# Reading a Nanobody Interface on a Bacterial HD Domain

One acidic residue stands out in the patch this nanobody covers: a glutamate on a stretch of chain otherwise rich in arginine and lysine. A binder here has to satisfy positive charge without crowding that one negative group.

The target is an HD domain-containing protein from Bacteria, and the sequence shown may be one domain of a longer chain. HD domains take their name from conserved histidine and aspartate residues that typically bind metal.

Target sequence: MNRKQAYELLIKYLYNKNLLKHSLAAEASMKTIYKHLHGEDLNEIEQEKWGIAGLLHDIDYQLAQETNQLDKHGLLIFEKEPGVIPEDIAHAIRTHNFENTKETPVTDIAWAIACADQLTGFIVAAALVHPDKKLEPLTSEFIKNRMKEKSFAKGANRESILLCEEKLGIPLNTFIELILSSMKSISNQLEL

Starting nanobody, the first reference: QVQLVESGGGLVQPGGSLRLSCAASGFTFSSYYMSWVRQAPGEGFEWVSSIDTDGDTDDGDSAKGRFTTSRDDAKNTLYLQMSNLQPEDTGVYYCATINDDGGWSFDASWGQGTQVTVSS

A model of the two together, with the target as the first chain:
Amino acid sequence: MNRKQAYELLIKYLYNKNLLKHSLAAEASMKTIYKHLHGEDLNEIEQEKWGIAGLLHDIDYQLAQETNQLDKHGLLIFEKEPGVIPEDIAHAIRTHNFENTKETPVTDIAWAIACADQLTGFIVAAALVHPDKKLEPLTSEFIKNRMKEKSFAKGANRESILLCEEKLGIPLNTFIELILSSMKSISNQLEL
Amino acid sequence: QVQLVESGGGLVQPGGSLRLSCAASGFTFSSYYMSWVRQAPGEGFEWVSSIDTDGDTDDGDSAKGRFTTSRDDAKNTLYLQMSNLQPEDTGVYYCATINDDGGWSFDASWGQGTQVTVSS
């Protein structure tokens, strides 16, 4: 599956603008995480696969919501499109919502999206509270300080974000910098 | 429908004090993070302070040592006690909150603002 095929599949199931922006943010973030973990040993095909896992991770969310099947989020796409999504990406999709799907991540790609998914949403909340409603003035320190506030963006799971240290070997401050910079690099597409 | 209404602004002399209020309605105020932001004439916005549901505050550099943020959950009201005001504190003061409990569907609400003018 290449990126063009993945995007065509995505827009078949997602038409909500915010969900599409989230998918783009997750794609950019996953590619940056891959680059950080592999450095000079960068494999462009593998990096694209990490991006596609981010791009597709929420592909069935809108369908699940509209059909009152949120308990099947991360599983429903495989009923609709059997055999279309390669297994390593499929595993990442099933496990990014592991508290509901009861399937635990067993790969770096799956853990990366499980952590990044929550932080991308958190950063959007930070941008919307910031007076300019833009990503550009945000700093990693501003984001980190908002993570200490229990009621700020309550729906973004801090515990999942913090697994970046144990599961990815990435310190929290570095992880925030990676995700924030990734989102800034596509700020026009996010309309932030 | 979320509504935030700021009040308590006015004209003060340098070194003076003001207490701003933000009356909130249309949501469970006690469950939400609140913040103060300001905008000087012809300038961008500046984050002033925030307060969590347990009363813990975080202050911007301009507010430290001079401004105190508090909340009264029984009255659904956010407060900003400002002291030792200077001309550079002149601007419109807004209260803000986020209405979404998670996911990518965050939405922010702002009041219309209250004018603070510090004039020698």

The glutamate is E149. Around it lie R146, K148, K150 and K154, with S151, F152, A153 and G155 completing the loop. Helix residues such as G121, A125, L128 and V129 provide a greasier surface nearby. The nanobody reaches the site with three loops, CDR1, CDR2 and CDR3, plus some framework residues; its numbering simply counts along the chain.

Every structure and every binding outcome described here is computed, and none has been measured. Each trial changes the reference, the best design so far, and a variant becomes the new reference only if it is predicted to do better.

## CDR2 and the E149–S151 loop

Q: Trial 1 combines three substitutions, D52Y/D54N/A108T. Two remove acids from CDR2, and the third places a small polar side chain in CDR3. What happens to predicted binding?

A: The variant underperforms the reference in silico by a wide margin, so none of the three is kept. In the reference, the binder's D52 hydrogen-bonds through its side chain to S151 and to the backbone of K150 and S151, D54 forms a salt bridge with K150, and A108 rests against L128. The model finds no dependable placement for the variant, so there are no new contacts to compare. Losing two acids beside a basic loop probably hurts, but the trial cannot divide the blame.

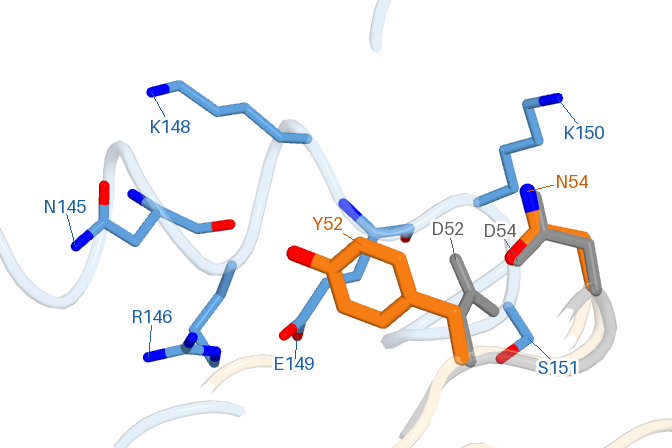
Close-up of D52Y and D54N laid onto the earlier design's pose, with the old side chains gray, the new ones orange and target residues including R146, E149, K150 and S151 blue. Throughout, dashed lines are the polar contacts of just the one model drawn; the discussion ignores those that don't recur across predictions.

Q: Trial 2 makes a single substitution in CDR2, T53D. Does an added acid help here?

A: Predicted affinity is higher, and T53D joins the reference. T53 only touches S151; D53 keeps that contact, and its backbone now hydrogen-bonds to S151 as well. Elsewhere, Y33 gains contact with R146 and D100 gains a hydrogen bond to the backbone of G155, while F106 loses V124. A negative charge plausibly suits this lysine-rich surface.

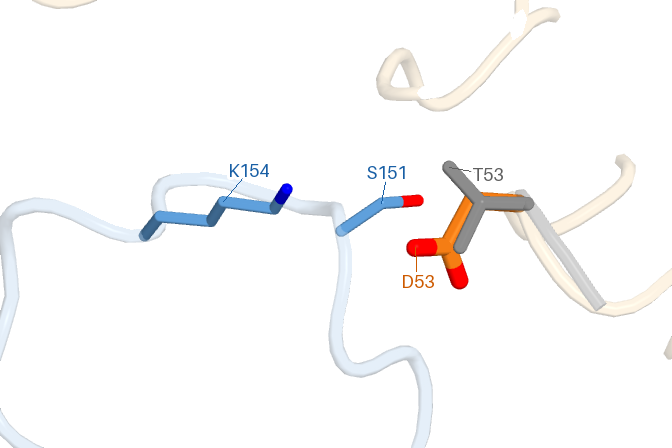
Close-up of T53D with target residues S151 and K154.

## CDR1 beside R146

Q: Trial 3 tests Y33F/D58F. The CDR1 change removes only a hydroxyl; the CDR2 change replaces an acid with an aromatic ring. Can the interface absorb both?

A: There is a predicted loss, and the reference stands. F33 still lies against E149, S151 and F152 and keeps its backbone hydrogen bond to S151, but loses R146. D58 had paired its charge with R146, despite sitting close to the like-charged E149; F58 merely grazes N145, R146 and E149. D53 gains a salt bridge with K154, evidently not enough to compensate. The lost charge pair is a likely contributor, though the two substitutions were not separated.

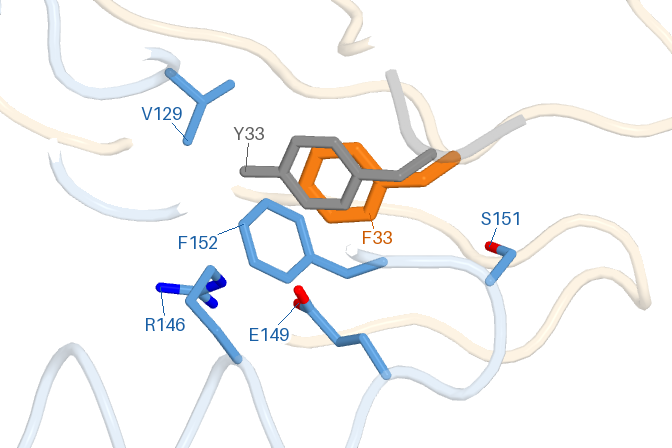
Close-up of Y33F with target residues V129, R146, E149, S151 and F152.

Q: Trial 4 pairs Y33I in CDR1 with D52Y in CDR2. Can a branched aliphatic side chain and a new tyrosine take over these positions?

A: Predicted affinity is much lower, and neither substitution is carried forward. The reference's Y33 covers R146, E149, S151 and F152, while D52 contacts E149 and hydrogen-bonds to S151 and the neighboring backbone. The variant settles into no reliable pose, so its own contacts are unknown. Isoleucine lacks an aromatic ring and tyrosine lacks aspartate's charge; either loss could matter.

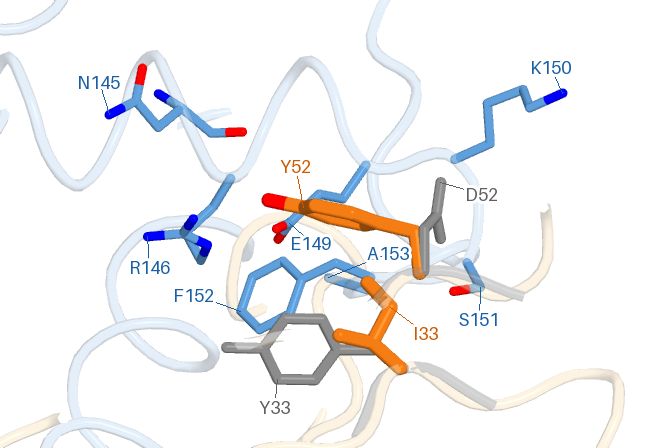
Close-up of Y33I and D52Y laid onto the earlier design's pose, with target residues including R146, E149, K150, S151 and F152.

## CDR3 between the helix and the loop

Q: Trial 5 changes one CDR3 residue, F106L. Is any greasy side chain good enough?

A: The variant underperforms in silico, and F106 stays. The phenylalanine touches G121, A125 and A153, bridging helix and loop; leucine retains only A125. I98 picks up V129, but the balance is still negative. Because this substitution stands alone, the predicted loss belongs to it, probably because the smaller, non-aromatic side chain covers less surface.

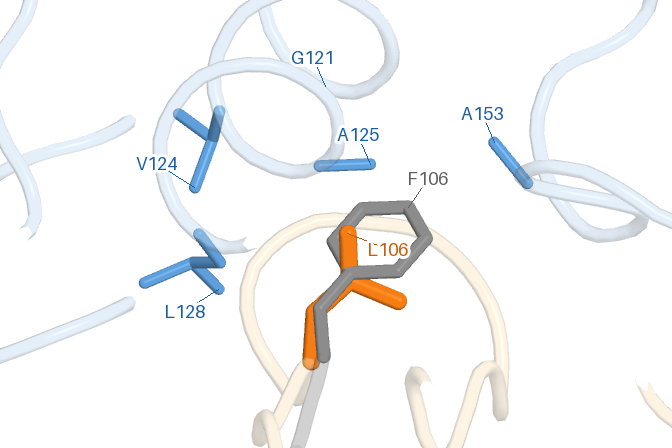
Close-up of F106L with target residues G121, V124, A125, L128 and A153.

Q: Trial 6 lengthens an acid in CDR3, D100E. Does the extra reach change anything?

A: Predicted affinity is essentially unchanged, and the reference keeps D100. Both side chains hydrogen-bond to the backbone of K154 and G155. The aspartate also touches A153, whereas the glutamate touches K154; W104 loses its contact with T120. Keeping the same charge and the same hydrogen bonds probably explains the level result.

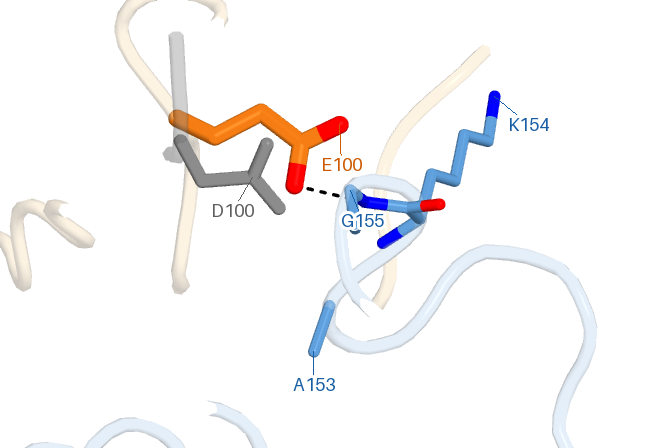
Close-up of D100E with target residues A153, K154 and G155.

## CDR1 and the Y61 side of CDR3

Q: Trial 7 alters two adjacent CDR1 residues, Y32D/Y33W. One tyrosine becomes an acid, the other a larger aromatic. Which way does the prediction move?

A: This variant outperforms the reference in silico, and both substitutions are carried forward. W33 keeps all of Y33's contacts, including the backbone hydrogen bond to S151, then adds V129 and a hydrogen bond to E149. Residue 32 stays at the margin: Y32 grazes S151, and D32 grazes S151 and K154. I98 also gains V129. Tryptophan's larger aromatic surface is a reasonable explanation, but the pair was tested together.

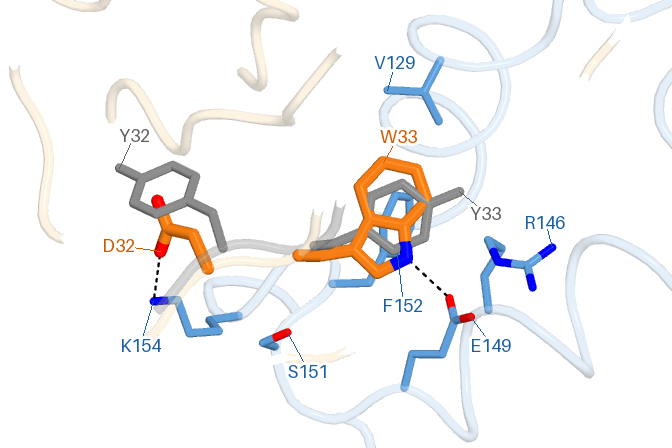
Close-up of Y32D and Y33W with target residues V129, R146, E149, S151, F152 and K154.

Q: Trial 8 brings D32S/W104H/D107K: an acid becomes a small polar residue in CDR1, and in CDR3 a tryptophan shrinks to histidine and an acid becomes a base. Is this too much disruption?

A: There is a predicted gain, and all three substitutions enter the reference. The contacts do not readily explain it. W104 had touched N18, H22 and V124; H104 touches only Y61. S32 still grazes S151 but no longer K154, and K107 makes no lasting contact where D107 had brushed L128. No single change can be given the credit.

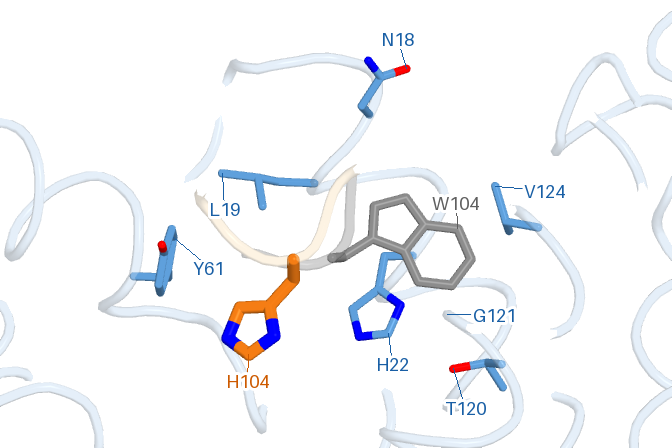
Close-up of W104H with target residues N18, L19, H22, Y61, T120, G121 and V124.

## Polar positions in CDR2 and CDR3

Q: Trial 9 places leucine at two polar positions, S50L in CDR2 and D100L in CDR3. Could added greasiness pay off?

A: Far from it: predicted affinity drops sharply, and both leucines are dropped. S50 had hydrogen-bonded to R146 and E149, while L50 holds no steady contact. D100 had hydrogen-bonded to the backbone of G155; L100 only rests against that residue. D52 also loses E149 and its hydrogen bonds to the backbone of K150 and S151. Leucine's side chain cannot hydrogen-bond, a probable cause, although the two sites remain entangled.

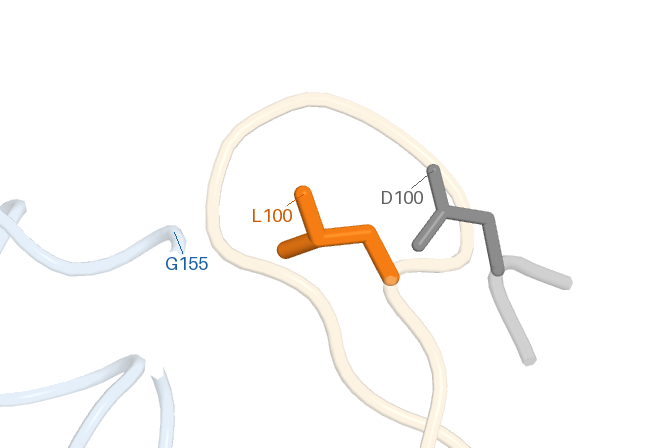
Close-up of D100L, with the old binder laid onto the new pose, beside target residue G155.

Q: Trial 10 removes two CDR2 acids and enlarges a CDR3 alanine, D52T/D53Q/A108V. Will uncharged polar side chains serve as well?

A: The variant falls far short of the reference in silico, which therefore remains. T52 still touches E149 but loses all of D52's hydrogen bonds to S151 and the loop backbone. Q53 reproduces D53's contacts with S151, and V108 adds V129 to L128. D100 gains a hydrogen bond to the backbone of K154, but W33 loses R146 and its backbone bond to S151, and S50 loses R146. The missing D52 hydrogen bonds are a plausible cause, not an isolated one.

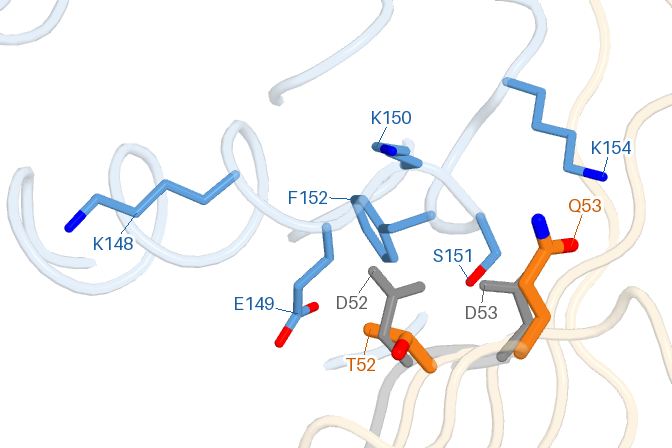
Close-up of D52T and D53Q with target residues K148, E149, K150, S151, F152 and K154.

## The edge near K154

Q: Trial 11 introduces an acid in CDR1, S31D. Does a negative charge close to a lysine improve matters?

A: The prediction barely moves, and S31 is retained. Before and after, residue 31 hydrogen-bonds to K154 through its own backbone. Since the side chain does not make that bond, changing it may simply have little effect; no new salt bridge appears.

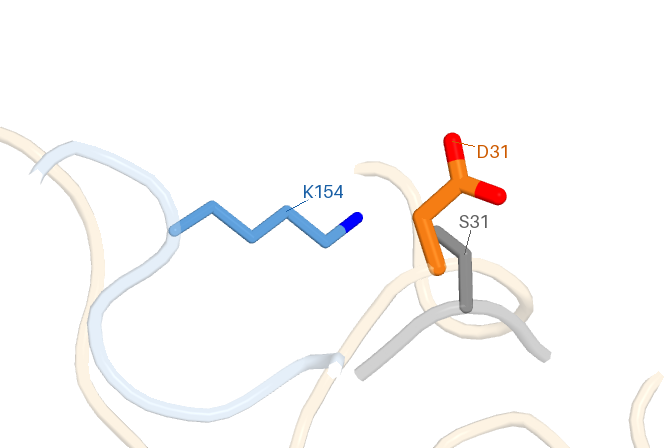
Close-up of S31D with target residue K154.

Q: Trial 12 joins S32N in CDR1 to F106Y in CDR3. Can the aromatic residue at 106 carry a hydroxyl?

A: The variant performs on a par with the reference, which is left as it was. Y106 keeps A125 and A153, trades G155 for G121, and gains a hydrogen bond to the backbone of A156. N32 only skims S151 and K154, much as S32 skims S151. Retaining an aromatic ring at 106 probably helps hold the result level.

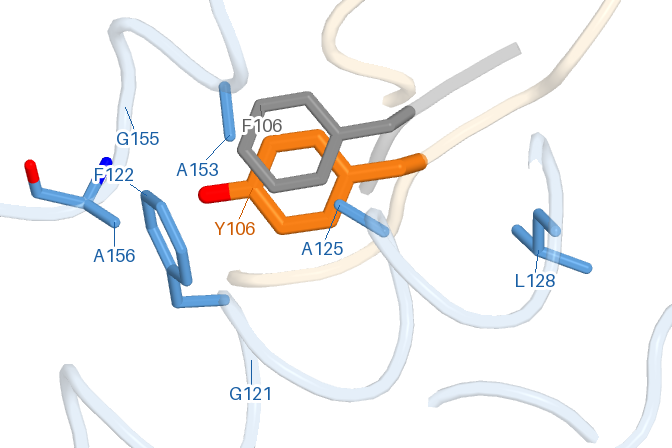
Close-up of F106Y with target residues G121, F122, A125, L128, A153, G155 and A156.

## From Y61 and L128 back to the loop

Q: Trial 13 adds greasy bulk at three places: S31V in CDR1 and G103A/A108L in CDR3. Does filling space help?

A: A predicted loss follows, and none of the three is adopted. V31 loses the backbone hydrogen bond to K154, keeping only slight contact with S151 and K154. A103 does gain contact with Y61, which G103 had just brushed. L108 replaces A108's settled contact with L128 by glancing ones to L128, V129 and K133. W33 also loses R146, and W110 loses V129. Leucine's extra bulk may fit poorly, but the trial leaves the cause shared.

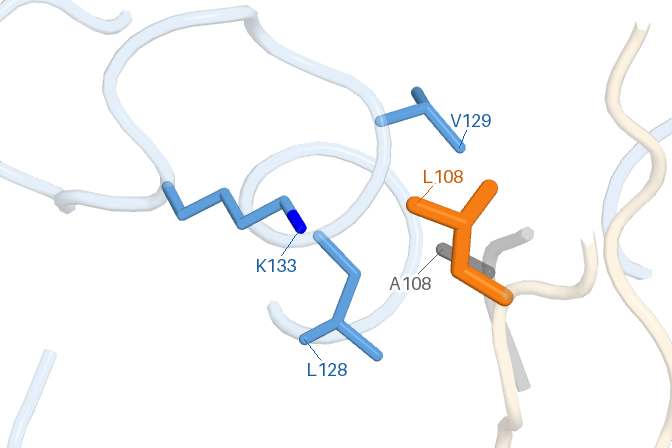
Close-up of A108L with target residues L128, V129 and K133.

Q: Trial 14 tests W33H/D52Y/A108I, touching all three CDRs. Can a smaller aromatic at 33 work alongside the other two changes?

A: Predicted affinity is far lower, and the reference is unchanged. It has W33 spread over V129, R146, E149, S151 and F152, D52 hydrogen-bonded to the loop, and A108 against L128. No trustworthy pose emerges for the variant, so what replaces those contacts cannot be read. Histidine offers less aromatic surface than tryptophan, one possible factor among three.

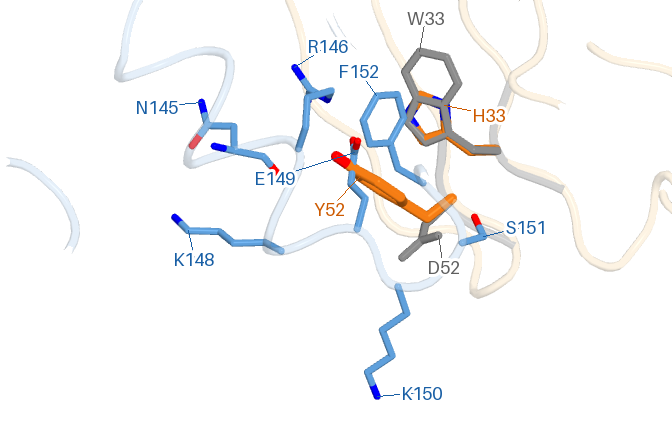
Close-up of W33H and D52Y laid onto the earlier design's pose, with target residues including R146, E149, K150, S151 and F152.

Q: Trial 15 combines S31D with D100E, one new acid and one lengthened acid. Do they achieve more together?

A: No real difference is predicted, so neither is carried forward. D31 keeps the backbone hydrogen bond to K154, and E100 keeps the side-chain hydrogen bond to the backbone of G155. With these contacts preserved, a level outcome makes sense.

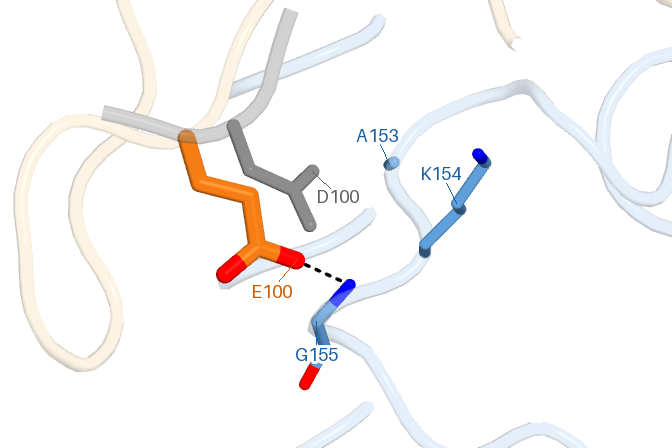
Close-up of D100E with target residues A153, K154 and G155.

Q: Trial 16 restores a tryptophan in CDR3 and enlarges a neighbor, H104W/A108L. Will the larger surface win?

A: The pair underperforms in silico, and H104 and A108 remain. W104 reaches L19, H22, D117 and G121 and hydrogen-bonds to D58 of the target, whereas H104 touches only Y61. Yet L108 merely brushes L128, V129 and K133, W33 loses R146, D100 loses its hydrogen bond to G155's backbone, and F106 loses G155. Local gains at 104 may be outweighed by losses around the loop.

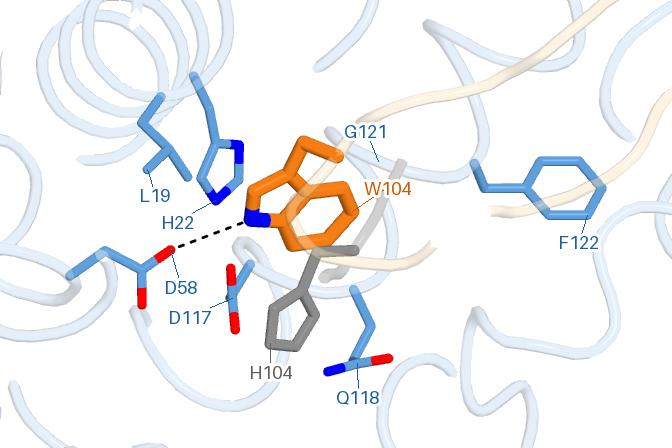
Close-up of H104W with target residues L19, H22, D58, D117, Q118, G121 and F122.

## S50 and F106 across the site

Q: Trial 17 substitutes S50D/D58E in CDR2 and F106L in CDR3. Can a relocated acid pair with R146 instead?

A: Predicted affinity falls steeply, and all three are rejected. D50 does form a salt bridge with R146, but it also sits close to the like-charged E149. E58 only grazes R146 and E149, giving up D58's salt bridge. L106 holds A125 and gains V124 and L128, but loses A153 and G155. W33 loses R146, and W47 loses F142; new contacts from I98, D100 and H104 do not rescue the design. Repulsion from E149 may contribute.

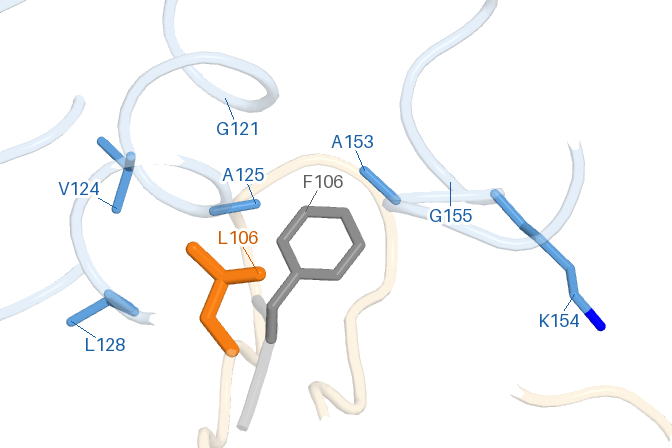
Close-up of F106L with target residues G121, V124, A125, L128, A153, K154 and G155.

Q: Trial 18 puts a base in CDR2 and a small polar residue in CDR3, S50K/F106T. Does lysine find a partner in E149?

A: It does not, and the variant is predicted to be far weaker than the reference. K50 rests against R146, a like charge, and loses S50's hydrogen bonds to R146 and E149. T106 touches V124, A125 and L128 but not A153 or G155. W33 loses R146 and its backbone bond to S151, despite gains by W47 and D100. Charge repulsion at R146 is a likely contributor, with the loss of the aromatic at 106 another candidate.

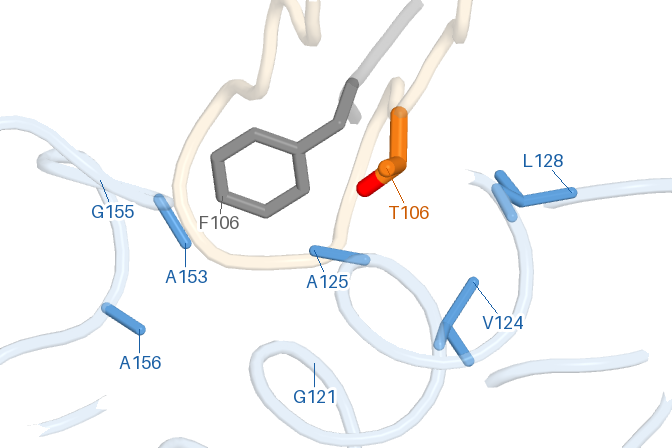
Close-up of F106T with target residues G121, V124, A125, L128, A153, G155 and A156.

## What this target wants from a binder

The best design overall is the reference that emerged from trial 8. It carries Y32S, Y33W, T53D, W104H and D107K relative to the start, and its predicted affinity is far higher.

Final nanobody: QVQLVESGGGLVQPGGSLRLSCAASGFTFSSSWMSWVRQAPGEGFEWVSSIDDDGDTDDGDSAKGRFTTSRDDAKNTLYLQMSNLQPEDTGVYYCATINDDGGHSFKASWGQGTQVTVSS

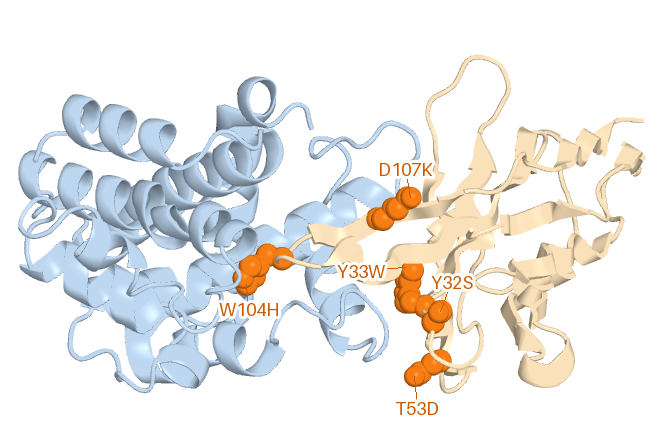
The whole final complex, with the target pale blue, the binder pale orange and the side chains that differ from the start shown as orange spheres.

The predictions favor a polar, partly acidic CDR2 over the E149–S151 loop. Position 52 wants aspartate, which hydrogen-bonds to S151 and the loop backbone; tyrosine and threonine appeared there only in variants that fell far behind, always with other changes. Aspartate at 53 has the clearest support, having been tested alone. At 58, aspartate pairs with R146, and phenylalanine and glutamate both lost that pairing in weaker combinations. Position 50 seems to want a small hydrogen-bonding residue such as serine, since leucine, aspartate and lysine all featured in large predicted losses.

Position 33 favors a broad aromatic, with tryptophan the best supported, though its gain was shared with Y32D. Position 106 also wants an aromatic: leucine alone cost predicted affinity, while tyrosine, tested with S32N, held level. Position 100 accepts aspartate or glutamate, and leucine there coincided with a large loss.

Other positions are more forgiving or less certain. Residue 31 tolerates serine or aspartate, while valine appeared in a weaker combination. Residue 32 stays peripheral. Histidine at 104 belongs to the best design, but its own effect was never isolated. Alanine at 108 looks safest, because threonine, valine, leucine and isoleucine occurred only in losing combinations.

What to avoid, then, is greasy side chains where the loop offers hydrogen bonds, a positive charge against R146, an extra acid crowding E149, and the loss of aromatic surface at 33 or 106.